The target was a transglycosylase SLT domain-containing protein from Oxalobacteraceae.

Target sequence, possibly a single domain: MCPNFQNTKDGQGFLPGRYLAAALLLTCATCATAKEIPRQCFDDAGKRFNLPRPDILRALAQQESSSACIARHSVNSNGTYDIGCMGINSSWLPMLHRQFGITEQDLLEPCTNVHVGAWIFAKNVRRFGDTWQAVGAYNAASESKRMEYAWKIYRHLNAAR

Starting minibinder: NSKEDLKELSNTGNTVMNIFEEADIKIRKIKEEDPDDKEGVAKVLEELEEKLAEVYNGKFIDLVKRLREAGFDDEVDTFFKSSKEMLEEEKSS

The two are predicted to dock like this:
């Protein structure tokens, strides 16, 4: 059974020792990686959003949280941050709350996080079709960066087979 | 123009990834039936290389030239690095 995560991983941009040390003492590493998320979460999310490839969702989680499903990832250059196993960007929070009643706290639960990630990916599929460009758009706005991300996701799929 | 050329490179990348996925599916099926069927795997890899050669034709070479002339060397280099690594991984599996 996976205990609650406590996110204090701001080590690179963190105030020295104060927050990082406290977080490390309180952090539980069990169920800490995307690999440990129940496969059923990805299967259910795929069905919910008519995504025929739930293995892509799992590969997205592995890319976004390969070492740990961190409650808050490092702050992006634009001041936003990414949340949980699927790396949900904080800019989605107003819409998630307004449309679904989903809070940042709710996103700490891995299956909820996976469902939100699947919802975002489904938006990409509507925009790009069932293509690797839709996969790349999960991470990147520019054509070349989308392609680069899509190659990384394919490598995760290949490794899991 | 450069926007259309970058989109064409992205579409080419999508085609290449689909070609690799098709080959991977065939190889997995062969290994399920006979894990020691090295001749069957070799034929799929030959087909993979033939399909890639059709993608990397004169039209693609011209696309690469235009992109490099327009200052998009990083995008082109990323494409070739990724596809080369994927081919090496497929042949080593």
């Amino acid at each position: 059974m996976c205990p609650n995560f406590q996110n204090t991983k701001d080590g690179q941009g963190f105030l020295p020792g104060r927050y990082l040390a406290a977080a490390l003492l309180l952090t539980c590493a069990t169920c800490a990686t995307a690999k440990e998320i129940p496969r059923q979460c990805f299967d259910d999310a795929g069905k919910r959003f008519n995504l025929p490839r739930p293995d892509i969702l799992r590969a997205l989680a592995q890319q976004e949280s390969s070492s740990a499903c961190i409650a808050r990832h490092s702050v992006n250059s634009n001041g936003t941050y990414d949340i949980g196993c699927m790396g949900i960007n904080s800019s989605w929070l107003p819409m998630l709350h307004r449309q679904f009643g989903i809070t940042e706290q709710d996103l700490l639960e891995p299956c909820t996080n996976v469902h939100v990630g699947a919802w975002i990916f489904a938006k990409n599929v509507r925009r790009f079709g069932d293509t690797w460009q839709a996969v790349g758009a999960y991470n990147a706005a520019s054509e070349s960066k989308r392609m680069e991300y899509a190659w990384k996701i394919y490598r995760h799929l290949n490794a899991a087979r | 123009n450069s926007k259309e050329d970058l989109k064409e490179l992205s579409n080419t990348g999508n085609t290449v990834m689909n070609i690799f996925e098709e080959a991977d599916i065939k190889i997995r099926k062969i290994k399920e039936e006979d894990p020691d069927d090295k001749e069957g795997v070799a034929k799929v890899l030959e087909e993979l290389e033939e399909k890639l050669a059709e993608v990397y034709n004169g039209k693609f070479i011209d696309l690469v030239k235009r992109l490099r002339e327009a200052g998009f060397d990083d995008e082109v280099d990323t494409f070739f690095k990724s596809s080369k690594e994927m081919l090496e991984e497929e042949k080593s599996s």

All structures were computed rather than measured, as was every judgment of whether a swap strengthened, weakened or preserved binding.

## Candidate 1: S82V

Computed scoring placed S82V level with the starting design. Ser82, on the binder's fourth helix, rested against the target's Trp151. Valine kept that contact and reached Met147 and Glu148 too, but the binder's Leu9, Val16 and Met86 lost some packing. The gains and losses may have cancelled, and the working design kept serine.

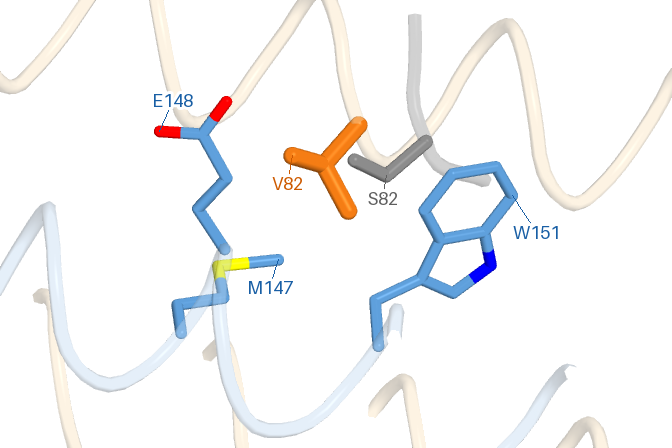
S82V, with the old side chain in gray, the new one in orange, and the target's Met147, Glu148 and Trp151 in blue. Here and below, any dashes link polar atoms that lie close in one sampled model; only those that persist from model to model count as bonds in the text.

## Candidate 2: R28D

R28D was tried, and modelled binding dropped steeply. Arg28, on the binder's first helix, lay against the target's Arg161 despite their shared positive charge. Aspartate might seem a better partner, yet the variant could not be placed reliably on the target. It may have been too short to preserve the packing, though no dependable structure showed this. The swap was dropped.

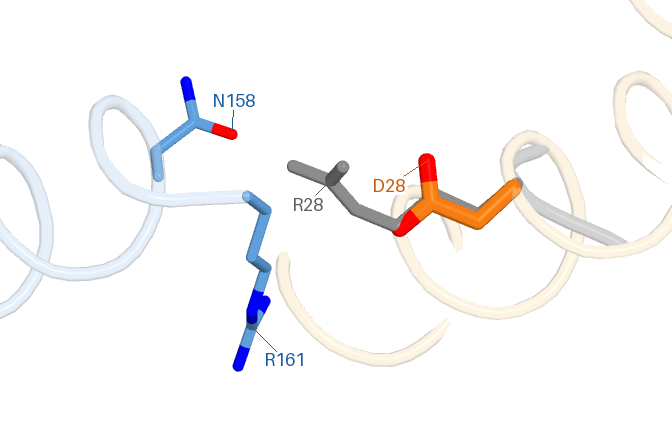
R28D laid onto the earlier design's pose, near the target's Asn158 and Arg161.

## Candidate 3: M17V

The next swap, M17V, left the binder's predicted hold far looser. Met17, on the first helix, nestled among the target's Trp132, Ala150 and Trp151. With valine, no convincing binding arrangement emerged. A short, branched side chain probably could not fill this nonpolar space as flexible methionine did. Methionine stayed.

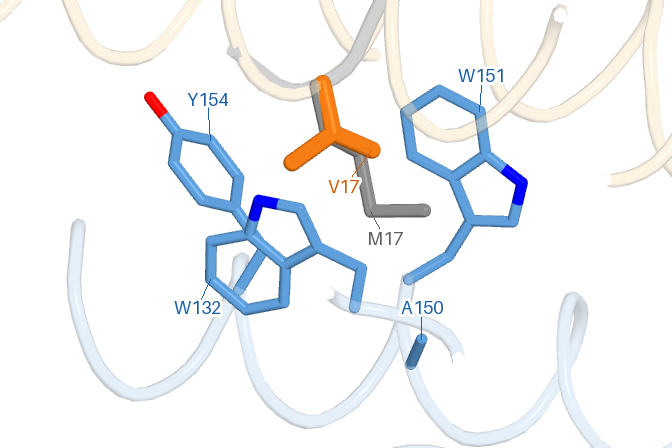
M17V laid onto the earlier design's pose, beside the target's Trp132, Ala150, Trp151 and Tyr154.

## Candidate 4: M86K

The prediction for M86K put it far below the working design. Met86, on the fourth helix, lay against the rings of the target's Trp151 and Tyr154, while the lysine variant's position on the target was uncertain. Lysine is similarly long and flexible, but its charge was probably costly to bury on this aromatic patch. It was not kept.

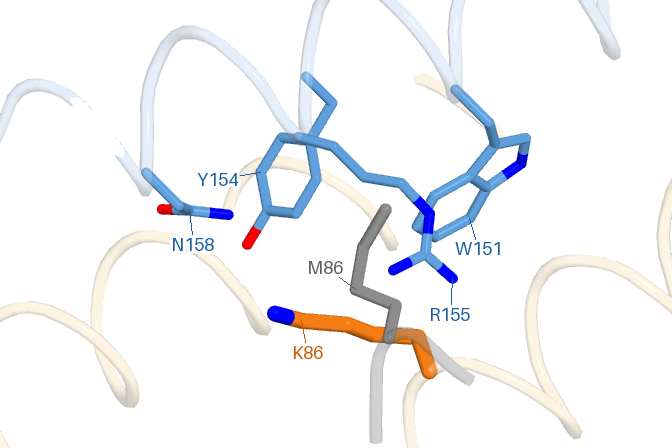
M86K with the target's Trp151, Tyr154, Arg155 and Asn158.

## Candidate 5: E89L

When E89L was tried, computed binding rose. Glu89, on the fourth helix, had formed a salt bridge with the target's Arg155, whereas leucine only grazed Arg155 and Asn158. Elsewhere, the binder's Glu90 gained hydrogen bonds to the target's Tyr154 and Asn158, and the backbone of its Phe20 gained one to Tyr154. The binder's Leu9 and Phe79 lost contact with Met147.

The benefit may have come from this resettling, since leucine itself touched so little. E89L entered the working design.

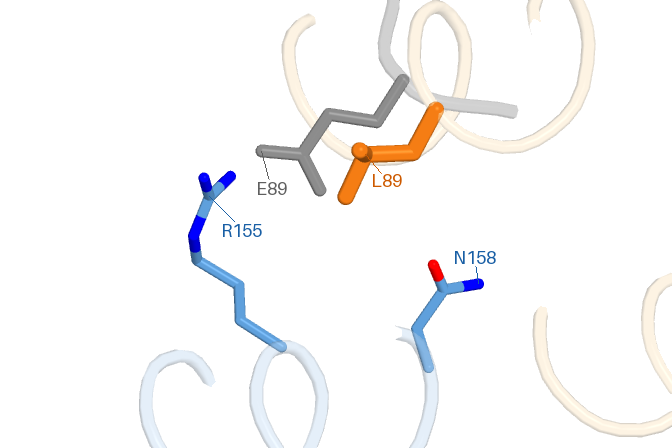
E89L beside the target's Arg155 and Asn158.

## Candidate 6: S82L

With S82L, the expected grip on the target was much weaker. The binder's small Ser82 had sat against the target's Trp151, and leucine there yielded no trustworthy complex. Valine had been tolerated in the earlier background, which suggested room for a little extra bulk but not for leucine's longer reach. Serine was retained.

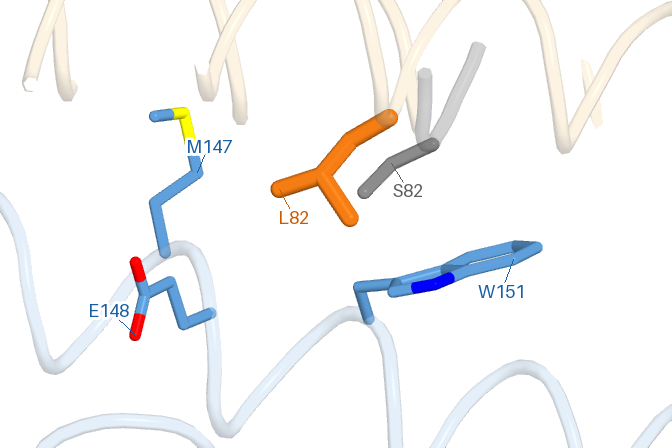
S82L near the target's Met147, Glu148 and Trp151.

## Candidate 7: N14W

N14W ranked below the working design in predicted binding. Asn14, on the first helix, touched the target's Thr131, Trp132 and Gln133 and hydrogen-bonded to the Trp132 backbone. Tryptophan spread onto Arg146, Met147 and Ala150 and bonded to Glu143, but gave up the backbone bond.

The binder's Ser10 and Asn11 also lost their hydrogen bonds to the target. Broader coverage apparently did not make up for the disturbed polar network, and the swap was set aside.

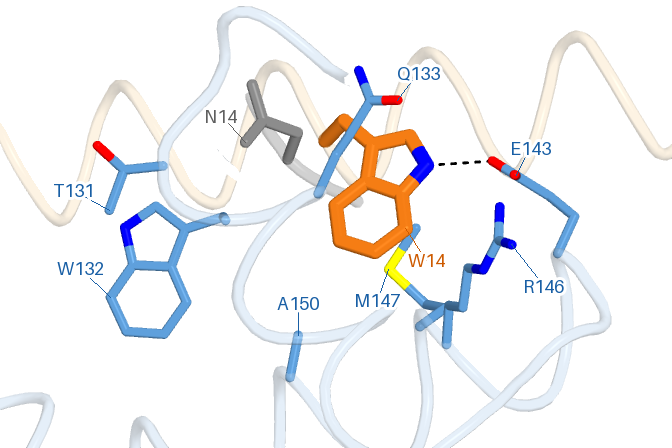
N14W among target residues including Trp132, Gln133, Glu143 and Met147.

## Candidate 8: G13F

Trying G13F raised the modelled affinity. Gly13, on the first helix, had no side chain and made only faint contact with the target's Met147 and Trp151. Phenylalanine settled against Met147. The binder's Phe79 regained that same residue and its Thr78 met Ser144 and Glu148, although its Met17 lost Trp151.

The ring probably filled a vacant nonpolar space, and replacing glycine may also have steadied the helix. G13F was carried forward alongside E89L.

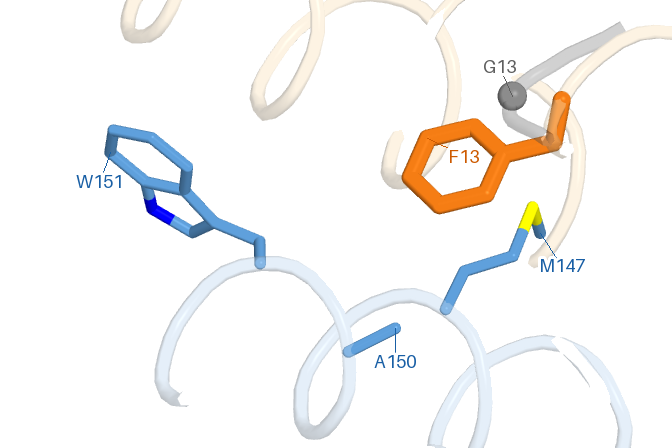
G13F with the target's Met147, Ala150 and Trp151.

## Candidate 9: M17W

The swap to tryptophan, M17W, greatly loosened the predicted hold. Both side chains touched the target's Trp132, Ala150 and Tyr154, so their immediate partners did not explain the loss. Nearby contacts shifted, however, with the binder's Asn14 leaving the target's Thr131 and Gln133. Taken with the valine result, this suggested a pocket particular about size and shape. Met17 remained.

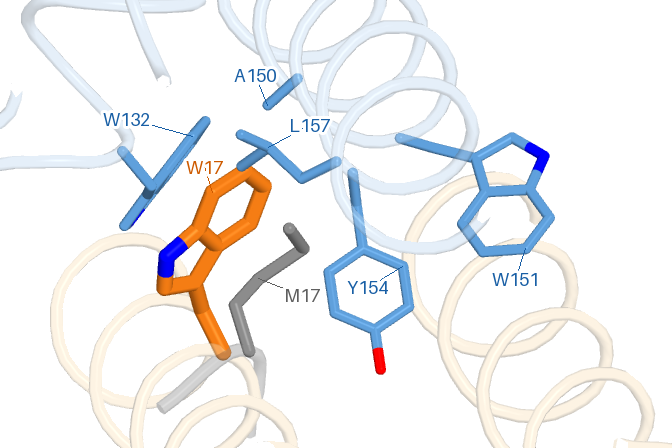
M17W amid the target's Trp132, Ala150, Trp151, Tyr154 and Leu157.

## Candidate 10: D24K

Computation placed D24K well beneath the working design, a large loss. Asp24, on the first helix, made a salt bridge with the target's Arg161 and a hydrogen bond with Asn158. Lysine still touched both residues but formed neither bond. Trading an acid for a positive charge beside arginine was the likely cause, and aspartate was kept.

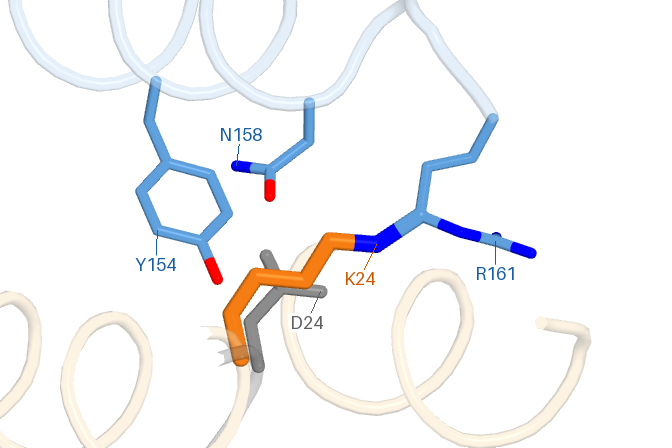
D24K next to the target's Tyr154, Asn158 and Arg161.

## Candidate 11: L89Y

L89Y was tested, and binding fell in the model. In the working design, the binder's Leu89 by now sat against the target's Trp151, Tyr154 and Asn158. Tyrosine kept Trp151 and Asn158 but lost Tyr154. Its larger, rigid ring may have fitted this surface less closely, and leucine stayed.

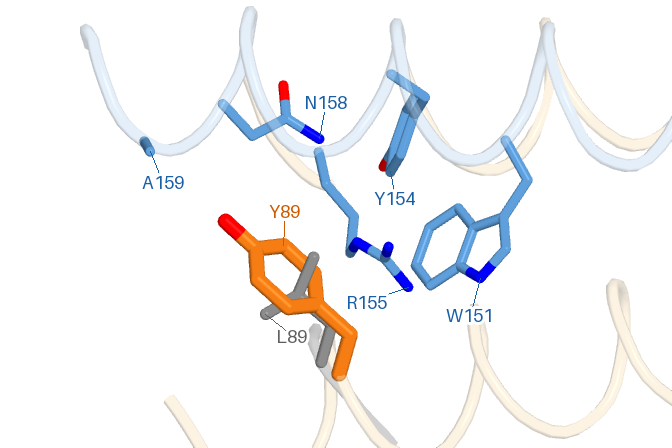
L89Y with target residues including Trp151, Tyr154, Arg155 and Asn158.

## Candidate 12: R28H

Changing to histidine, R28H, tightened the predicted hold. The binder's Arg28 had been hydrogen-bonding to the target's Asn158 and the Arg161 backbone, at the price of bringing two positive charges together. Histidine gave up Asn158 but kept the packing and backbone bond with Arg161, and the binder's Asp24 gained packing against Asn158.

A mostly neutral ring plausibly eased the repulsion while offering a contact surface that aspartate had lacked. R28H joined the working design.

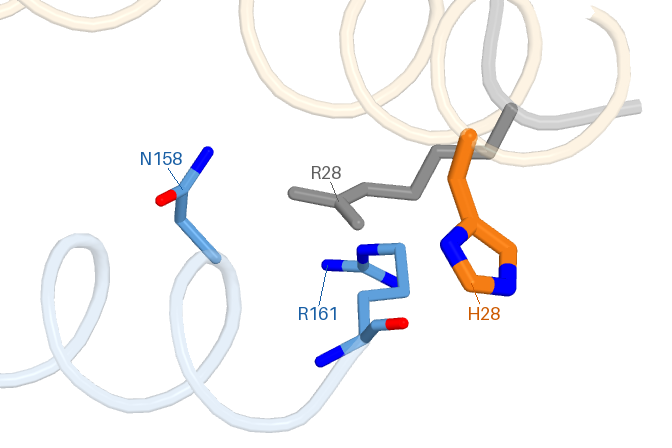
R28H beside the target's Asn158 and Arg161.

## Candidate 13: E21T

In the computed ranking, E21T landed far below the working design. Glu21, on the first helix, formed salt bridges with the target's Arg53 and Arg161 and leaned on Trp132, although it also lay near the acidic Asp55. Short, uncharged threonine merely brushed Trp132 and Tyr154. Losing the bridges probably outweighed any relief from Asp55, so glutamate was retained.

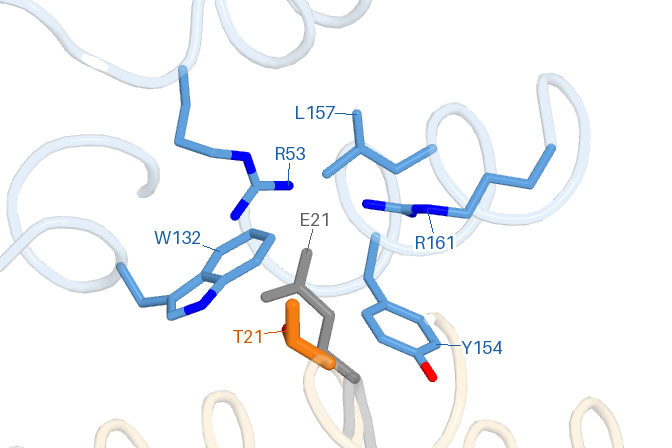
E21T with target residues including Arg53, Trp132, Tyr154 and Arg161.

## Candidate 14: N14R

N14R was tried, and predicted binding fell sharply. Arginine lay against the target's Asp130 and Gln133, abandoning Asn14's packing on Thr131 and Trp132 and its bond to the Trp132 backbone. Tryptophan had also lost that bond, so a compact polar side chain seemed the best match for this stretch of the target. Asn14 stayed.

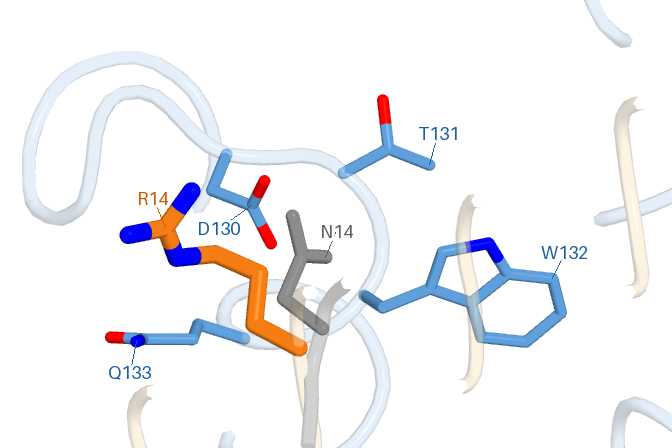
N14R near the target's Asp130, Thr131, Trp132 and Gln133.

## Candidate 15: S10L

The swap S10L gave a firmer hold in the prediction. Ser10, on the first helix, had hydrogen-bonded to the target's Gln133 and Glu143. Leucine traded those bonds for packing against Glu143 and Met147. It probably extended the nonpolar cover that the binder's Phe13 gave Met147, which may have been worth more than polar bonds that water could also supply. S10L was kept.

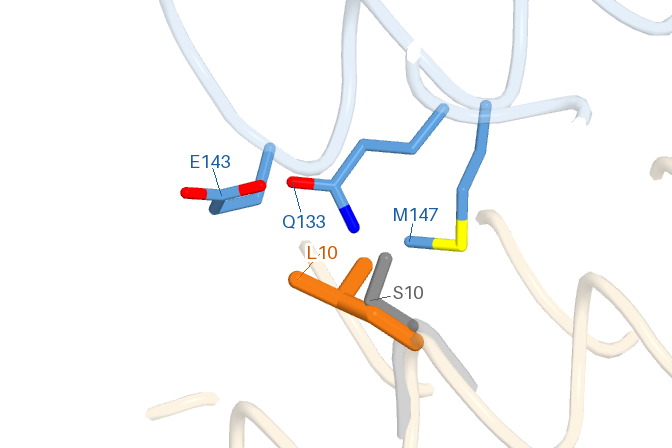
S10L with the target's Gln133, Glu143 and Met147.

## What the predictions favored

The best design combined S10L, G13F, R28H and E89L. It was predicted to bind far better than the starting design, with a confidently modelled interface.

Final sequence: NSKEDLKELLNTFNTVMNIFEEADIKIHKIKEEDPDDKEGVAKVLEELEEKLAEVYNGKFIDLVKRLREAGFDDEVDTFFKSSKEMLELEKSS

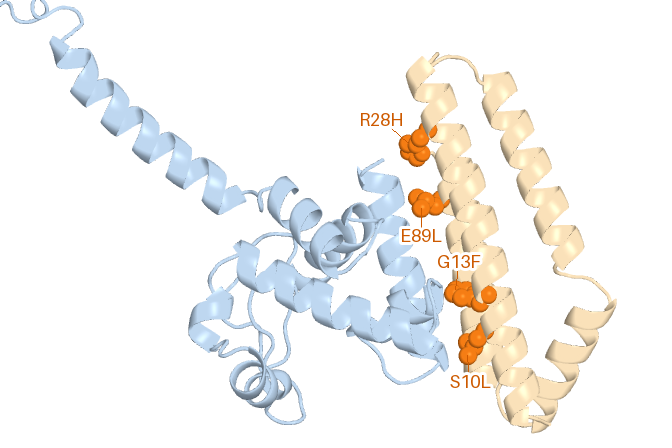
The final complex, with the target in pale blue, the binder in pale orange, and side chains that differ from the start as orange spheres.

The binder's first and fourth helices carried the interface, and the predictions favored well-fitted nonpolar side chains across much of it. Binder residues Leu10 and Phe13 covered the target's Met147, joined by Thr78 and Phe79. The binder's Met17 filled the space among Trp132, Ala150 and Tyr154, while its Met86 and Leu89 lay on Trp151 and Tyr154.

Around this core, the predictions favored specific polar partners: asparagine at binder position 14 for the target's Trp132 backbone, glutamate at 21 for Arg53 and Arg161, and aspartate at 24 for Arg161 and Asn158. At 28, histidine suited Arg161 better than either charged residue did.

They disfavored long or bulky replacements at binder position 14, valine or tryptophan at 17, loss of the acids at 21 and 24, aspartate at 28, lysine at 86 and tyrosine at 89. Position 82 tolerated serine or valine, but not leucine.